Engineer: The target is a nuclear transport factor 2 family protein from Actinomycetota, possibly just one domain of it.

Target sequence: MTPQEIAEKHINAVSAGDPVLMAADYADDAILIRGSDTYFGKTEIYGYFKSVPERLGTAEVEFTNVEIKGNTIVFDWRISNSSANASGQDHLVIANGLIVKQEVFLKESDF

Starting nanobody, numbered sequentially: EVQLVESGGGLVQPGGSLRLSCAASGSISGFEIMAWYRQAPGKGRELVAGINLGGKIYYADSVKGRFTISRDNAKNTLYLQMNSLRPEDTAVYYCAFYQRSSVTGPVEPYWGQGTLVTVSS

Predicted complex (target, then binder):
């Protein structure tokens, strides 16, 4: 899959609240870094994604910008329909058609 | 620029132990993640163990209870203690040090050149 195809699939998976689909395009040895937390490997990343629907509650993730820079996907997002103000930027590195590294940069607050 | 040099590999009998070291040529303060990977002949590279700045540690299921990762910031060195070695642990072992990416884009990890571990009777 191209980085653009991965980006579209991942956005759809997040919107659906489907942790299996969210994790689908990660390499088995992928690493996800979020604040002070590190998720080593696809199994831990899937565990993090299982927590996302519960953490969102009734709020939804809005992707405000998506940019492809070579083999890197950059997402800008915010939490909509929430009384708390949350937003961030994610960098996803693609190798061999899979996500091998993701960094979450929290801008306003954690969710 | 940091260079990483692995050492401590060698030939060992099943049930034996080895301690791998990954020495950095400069300061390792600020690396977000330090990890050991291995690649067996004819196989893909796999993540064996990792440690982050906060001290969270990860082990692959195949090595849990037998391998211990640690780091010494004063010596700029990452370690992997390998106990109860099995023939399936035979591989070239690599260390990788991950930086936090900047706002200007992703930064590739630093890799060592590898050290061979052979577990054979």
């Amino acid at each position: 899959m191209t980085p653009q195809e991965i980006a579209e699939k991942h956005i759809n998976a997040v919107s659906a609240g489907d942790p299996v689909l969210m994790a689908a395009d990660y390499a088995d040895d992928a690493i996800l870094i979020r604040g002070s937390d590190t998720y080593f490997g696809k199994t831990e990343i899937y565990g993090y994604f299982k927590s996302v629907p519960e953490r969102l509650g009734t709020a939804e993730v809005e992707f405000t910008n998506v940019e492809i820079k070579g083999n890197t996907i950059v997402f800008d997002w915010r939490i909509s329909n929430s009384s708390a103000n949350a937003s961030g930027q994610d960098h996803l590195v693609i190798a061999n058609g899979l996500i091998v590294k993701q960094e979450v940069f929290l801008k306003e607050s954690d969710f | 620029e940091v260079q990483l040099v692995e050492s401590g590999g060698g030939l060992v009998q099943p049930g034996g132990s080895l301690r791998l070291s990954c020495a950095a040529s400069g300061s390792i303060s600020g690396f977000e993640i330090m990890a050991w990977y291995r690649q067996a002949p004819g196989k893909g590279r796999e993540l064996v163990a990792g440690i982050n700045l906060g001290g969270k540690i990860y082990y692959a299921d195949s090595v849990k209870g037998r391998f211990t990762i640690s780091r010494d910031n004063a010596k700029n060195t990452l370690y992997l203690q390998m106990n109860s070695l099995r023939p399936e642990d035979t591989a070239v072992y690599y260390c990788a040090f991950y930086q936090r990416s900047s706002v200007t884009g992703p930064v590739e990890p630093y890799w060592g050149q590898g050290t061979l571990v052979t577990v054979s009777s």

Analyst: Every structure here, and every gain, loss or tie in binding, is a computational estimate rather than a measurement.

Engineer: Estimate whether S101M/P109V, in the binder's CDR3, improves, impairs or maintains binding.

Analyst: It likely improves binding, and this variant becomes the reference. Binder Ser101 hydrogen-bonds to target Glu103, whereas neither Met101 nor Val109 makes a steady contact. The gain may be indirect: binder Val107 now packs against target Ile33 and Glu103 and forms a backbone hydrogen bond to the latter, while binder Pro106 leaves target Thr72. That suggests a rearranged loop, but neither mutation can take the credit alone.

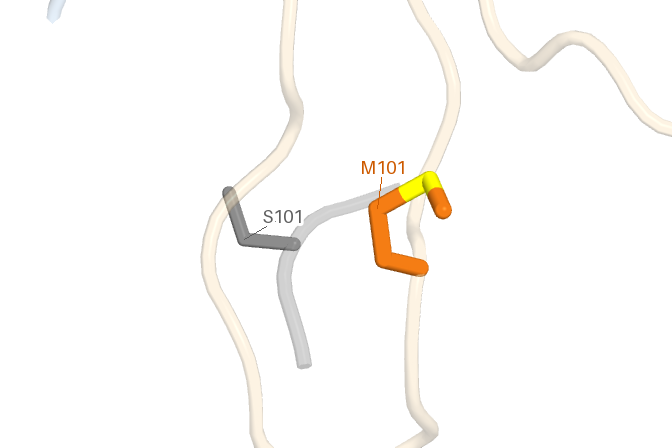
S101M with the old binder overlaid on the new pose, old side chain gray and new orange; target residues, blue in close-ups, are too distant to appear. These views use one predicted model apiece and draw its polar contacts as dashes; some don't hold up in repeat predictions, and the text doesn't count them.

Engineer: Could I33N/K56S give the binder a tighter hold?

Analyst: No, the predicted hold is far looser, with no reliable pose. In the reference, Ile33 of CDR1 rests against target Ile33, Thr38 and Phe40. Lys56 of CDR2 hydrogen-bonds to the backbone of target Thr38, lies against Phe40 and forms a salt bridge with Glu44. Polar asparagine probably suits that greasy patch poorly, and serine lacks lysine's reach and charge, so either could be responsible.

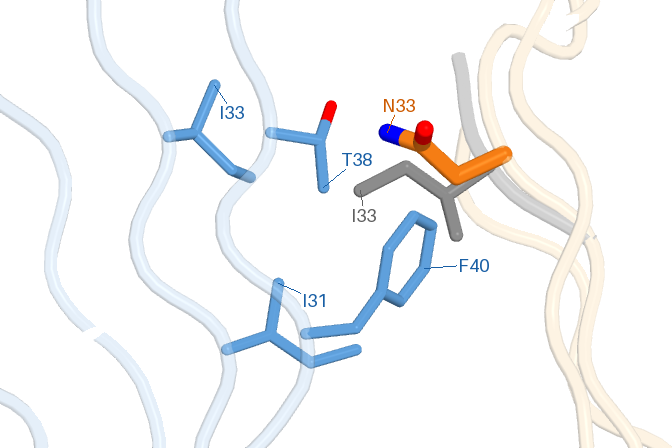
I33N overlaid on the reference pose, with target Ile31, Ile33, Thr38 and Phe40.

Engineer: Does I33V/G54A make this a weaker binder?

Analyst: Not weaker, just about equivalent in the predictions, so the reference stands. Binder Val33, one carbon shorter, keeps only target Phe40 of isoleucine's three partners. In CDR2, Ala54 grazes target Ser36, where glycine had no steady contact. A smaller hydrophobic residue at 33 seems tolerable, at least alongside Ala54.

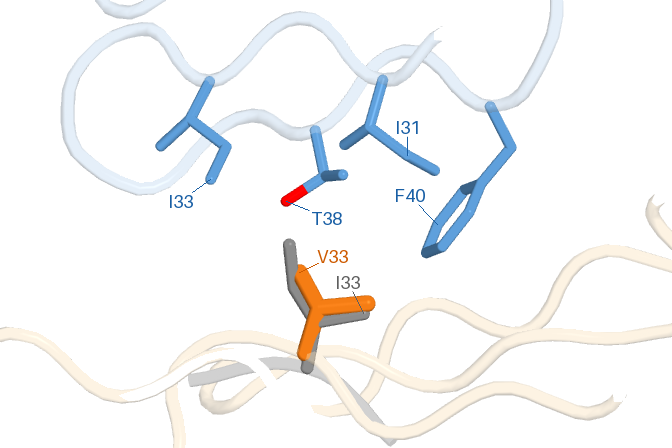
I33V beside target Ile31, Ile33, Thr38 and Phe40.

Engineer: Does binding survive N52Y intact?

Analyst: No, it is predicted to weaken sharply, and no convincing pose emerges. Asn52 of CDR2 both hydrogen-bonds to target Thr38 and packs against it. A small amide fits that close polar contact, whereas tyrosine's ring probably cannot fit and would put its hydroxyl too far out.

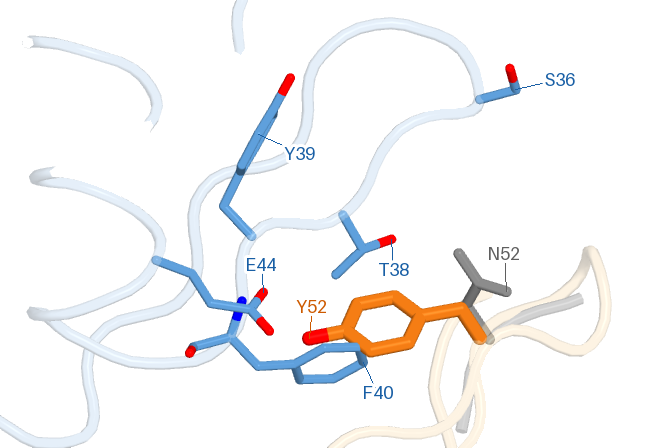
N52Y overlaid on the reference pose, with target Ser36, Thr38, Tyr39, Phe40 and Glu44.

Engineer: What is your estimate for G50I/Y98W?

Analyst: It likely impairs binding severely, leaving no dependable pose. Gly50 of CDR2 only brushes target Phe40, and Tyr98 of CDR3 lies against target Ile31. Both mutations add bulk and might crowd the interface, but their effects cannot be separated here.

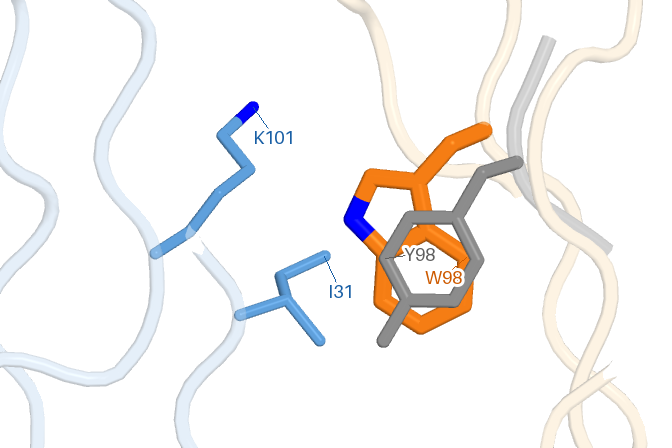
Y98W near target Ile31 and Lys101.

Engineer: Could I33V/G50Y tighten the hold?

Analyst: No, the modelled hold is looser. Binder Val33 again keeps only target Phe40. Tyr50 packs on Phe40 and hydrogen-bonds to target Glu44, but the pose shifts. Binder Tyr98 picks up target Asp29 and Phe40, while binder Asn52 and Lys56 lose their hydrogen bonds to Thr38, and Lys56 comes off Phe40. Since Val33 is tolerated in another pairing, I suspect Tyr50, whose new contacts seem to cost more than they bring.

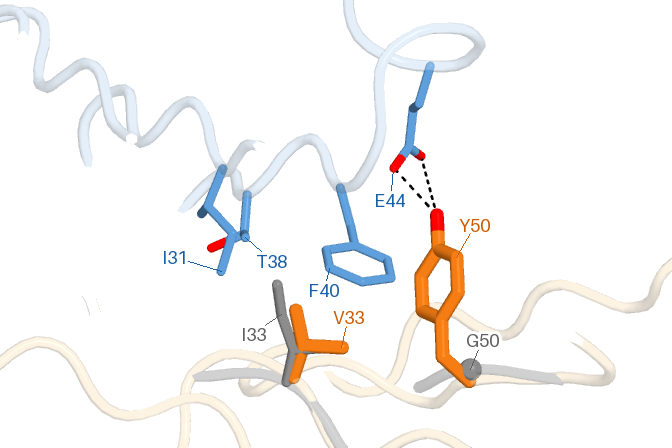
I33V/G50Y with the old binder overlaid on the new pose, near target Ile31, Thr38, Phe40 and Glu44.

Engineer: I wonder whether I51M/K56H, both in CDR2, makes a weaker binder.

Analyst: It is predicted to be roughly equivalent, and is not carried forward. Binder Met51 skims target Phe40, just as isoleucine does. His56 keeps the packing on Phe40 and replaces the salt bridge to target Glu44 with a hydrogen bond, though the bond to the Thr38 backbone goes. Position 56 can apparently do without lysine if it still offers Glu44 a polar partner.

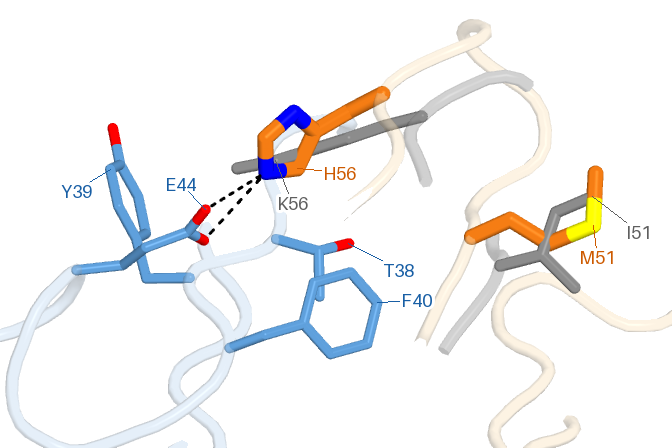
I51M/K56H with target Thr38, Tyr39, Phe40 and Glu44.

Engineer: Does binding come through G50D intact?

Analyst: No, predicted binding falls steeply, with no trustworthy pose. Aspartate would put a charge beside the ring of target Phe40 and not far from the acidic Glu44. Variants with isoleucine or tyrosine here also lose ground, so binder position 50 may be best without a side chain. Size alone cannot explain it, since the tyrosine variant still docks.

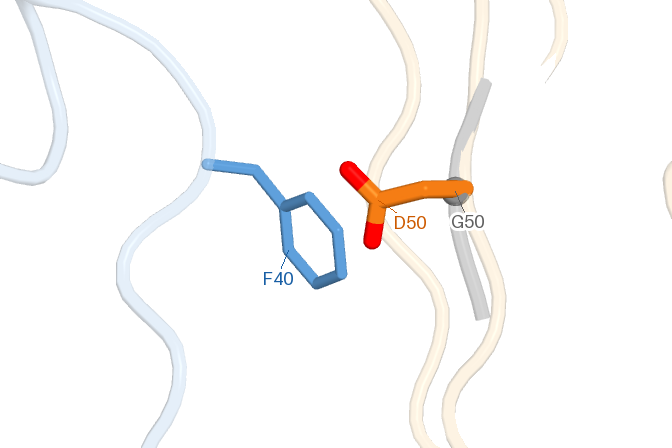
G50D overlaid on the reference pose, beside target Phe40.

Engineer: Estimate the effect of I51L/Y98M.

Analyst: It likely impairs binding badly, and no pose is well supported. Binder Ile51 has only a glancing contact with target Phe40, while Tyr98 sets a flat ring against target Ile31, which flexible methionine may not reproduce. Both variants that replace Tyr98 fare poorly, but each carries a second mutation, and Leu51 could be disturbing CDR2.

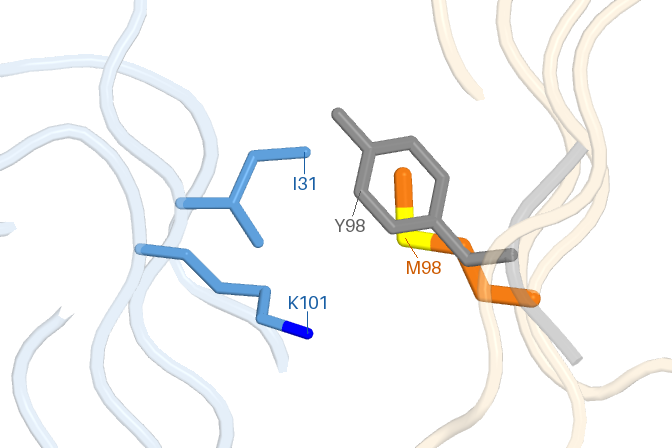
Y98M near target Ile31 and Lys101.

Engineer: Could I33L alone give a tighter hold?

Analyst: No, a looser one is expected. Binder Leu33 keeps target Ile33, Thr38 and Phe40 and even adds Ile31, so the contacts do not explain the loss. Isoleucine and valine both branch at the beta carbon, unlike leucine, and that shape may suit this position better.

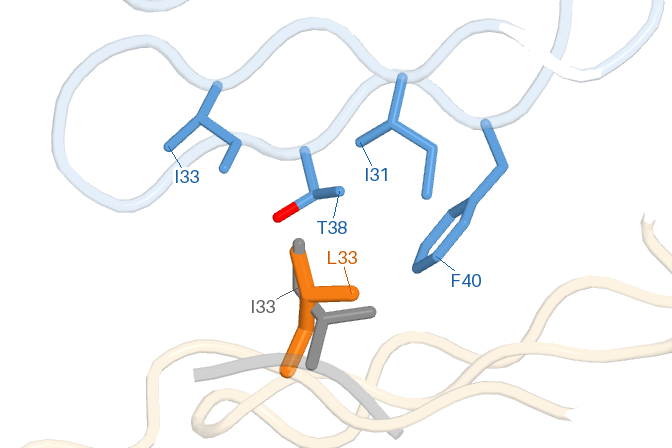
I33L among target Ile31, Ile33, Thr38 and Phe40.

Engineer: Would R100F make it a weaker binder?

Analyst: Yes, far weaker by prediction, without a credible pose. Arg100 of CDR3 forms a salt bridge with target Glu103 in the reference. Phenylalanine offers neither charge nor side-chain hydrogen bonds, so the loop probably loses a polar anchor.

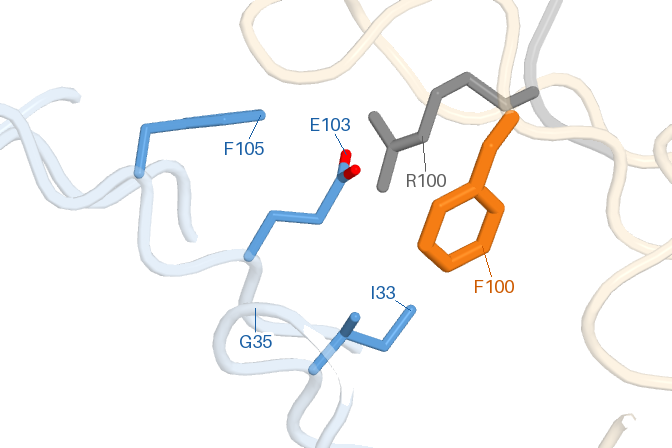
R100F with target Ile33, Gly35, Glu103 and Phe105.

Engineer: Does binding survive V107T?

Analyst: Yes, it is predicted to improve, and this variant becomes the reference. Val107 of CDR3 already makes backbone hydrogen bonds to target Lys101 and Glu103. Threonine has nearly the same shape and keeps those bonds and the packing on Glu103, while its hydroxyl adds hydrogen bonds to both residues. Contact with target Ile33 is lost, but a polar group seems the better match for these charged neighbours.

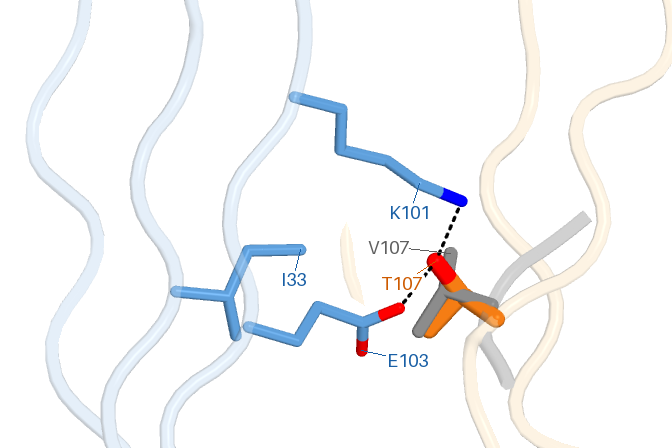
V107T beside target Ile33, Lys101 and Glu103.

Engineer: Estimate whether K56F/P106V helps, hurts or changes nothing.

Analyst: It likely hurts a great deal, with no reliable pose. Binder Phe56 could in principle pack on target Phe40, but its ring cannot hydrogen-bond to Glu44 or the Thr38 backbone as lysine does. Binder Pro106 only grazes target Glu103 and Phe105, yet its rigidity may shape CDR3. Either loss could account for the result.

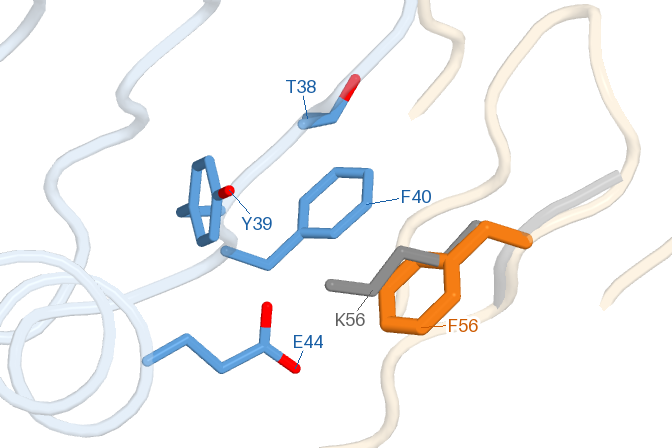
K56F overlaid on the reference pose, with target Thr38, Tyr39, Phe40 and Glu44.

Engineer: Could V103P/G105V, in CDR3, tighten the hold?

Analyst: Yes, the predicted hold is tighter, making this the reference. Like the residues they replace, binder Pro103 just skims target Phe105, and Val105 skims Glu103 and Phe105. The gains lie elsewhere: binder Pro106 now packs against target His91 and Phe105, and Arg100 hydrogen-bonds to the backbone of target Gly35. Proline and valine both restrict backbone motion, so together they may settle the loop into a better fit.

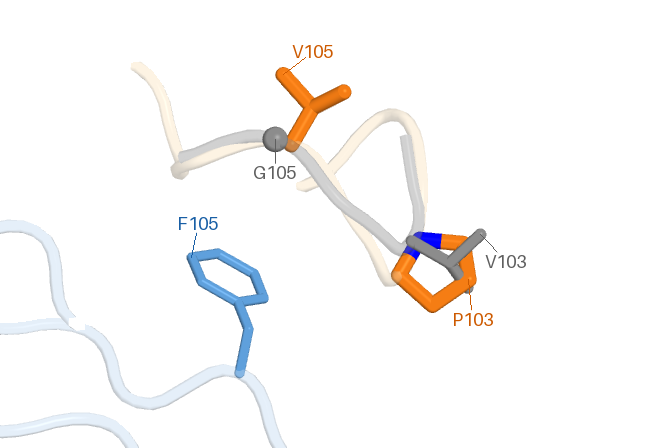
V103P/G105V near target Phe105.

Engineer: Is the binder any weaker with P106L/T107V?

Analyst: Yes, it is computed to be much weaker. Binder Leu106 retains target His91 and Phe105 and adds Glu103. Val107 regains target Ile33 but gives up the hydroxyl's bonds to Lys101 and Glu103. Binder Arg100 swaps target Gly35 for a salt bridge with Glu103, Asn52 loses its bond to the backbone of target Ser36, and Tyr98 leaves target Lys101. Undoing the favorable threonine probably contributes, and losing proline may loosen the loop.

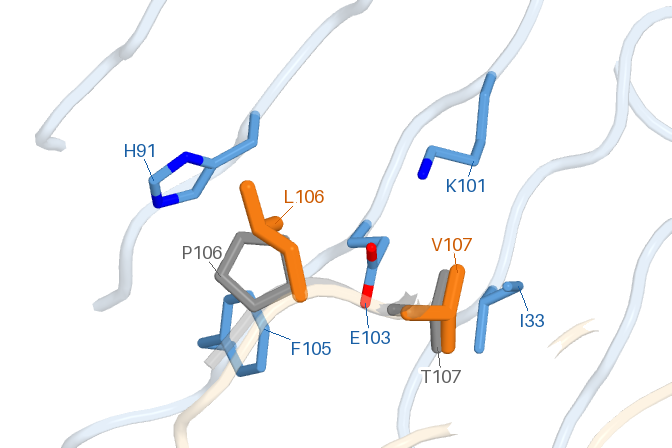
P106L/T107V with target Ile33, His91, Lys101, Glu103 and Phe105.

Engineer: Does binding survive Y58F/T104E intact?

Analyst: Yes, predicted binding is about unchanged, so the reference stays. Phe58 of CDR2 packs on target Phe40 as tyrosine does, suggesting that the ring matters more than the hydroxyl. Glu104 of CDR3, like threonine, hardly reaches target Phe105. Binder Val109 loses contact with target Lys101 at no evident net cost.

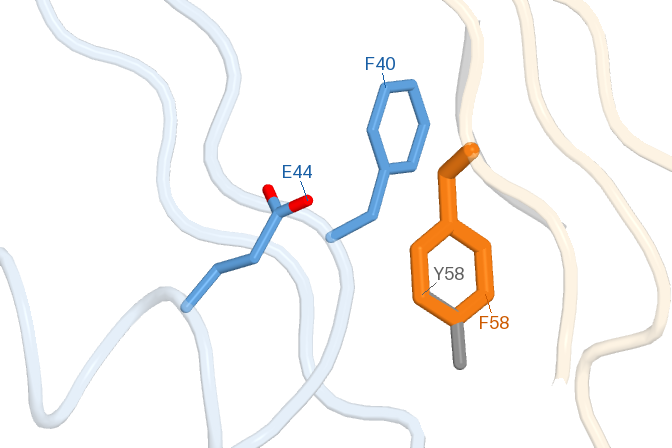
Y58F beside target Phe40 and Glu44.

Engineer: Which design is best overall?

Analyst: The one carrying S101M, V103P, G105V, V107T and P109V, all in CDR3. It is predicted to bind far better than the start, with a confidently modelled interface.

Final sequence: EVQLVESGGGLVQPGGSLRLSCAASGSISGFEIMAWYRQAPGKGRELVAGINLGGKIYYADSVKGRFTISRDNAKNTLYLQMNSLRPEDTAVYYCAFYQRMSPTVPTEVYWGQGTLVTVSS

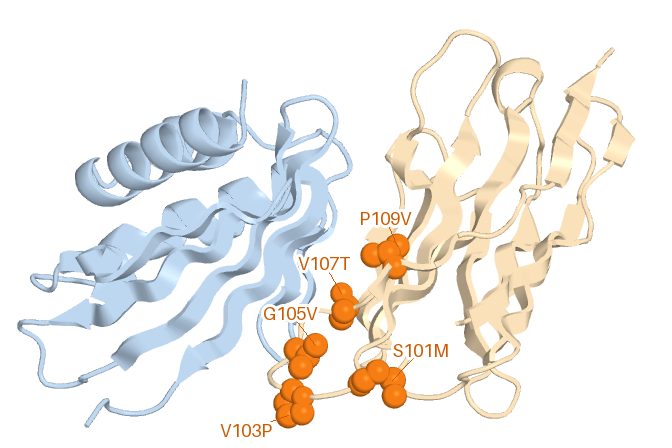
The whole final complex, target pale blue and binder pale orange, with side chains that differ from the start as orange spheres.

Engineer: What does this target want from a binder?

Analyst: The predictions favor hydrophobic cover for target Phe40, supplied by binder Ile33, framework Leu47 and an aromatic ring at 58, with glycine kept at 50. Binder Asn52 provides a compact amide for target Ser36 and Thr38, and position 56 suits lysine or histidine, which can bond to Glu44. Binder Tyr98 lies against target Ile31 and Lys101, while framework Tyr37 and Leu47 meet Asp29.

Further along CDR3, they favor Arg100 as a polar anchor, Thr107 bonding to target Lys101 and Glu103, and an apparently stiffer loop that sets Pro106 against target His91 and Phe105.

They disfavor leucine at binder position 33, aspartate at 50, tyrosine at 52 and phenylalanine at 100. Replacing Tyr98 or Pro106, adding bulk at 50, or putting serine or phenylalanine at 56 also looks risky, though that evidence comes from paired mutations. Extra contacts alone do not ensure better predicted binding, especially when existing hydrogen bonds are lost.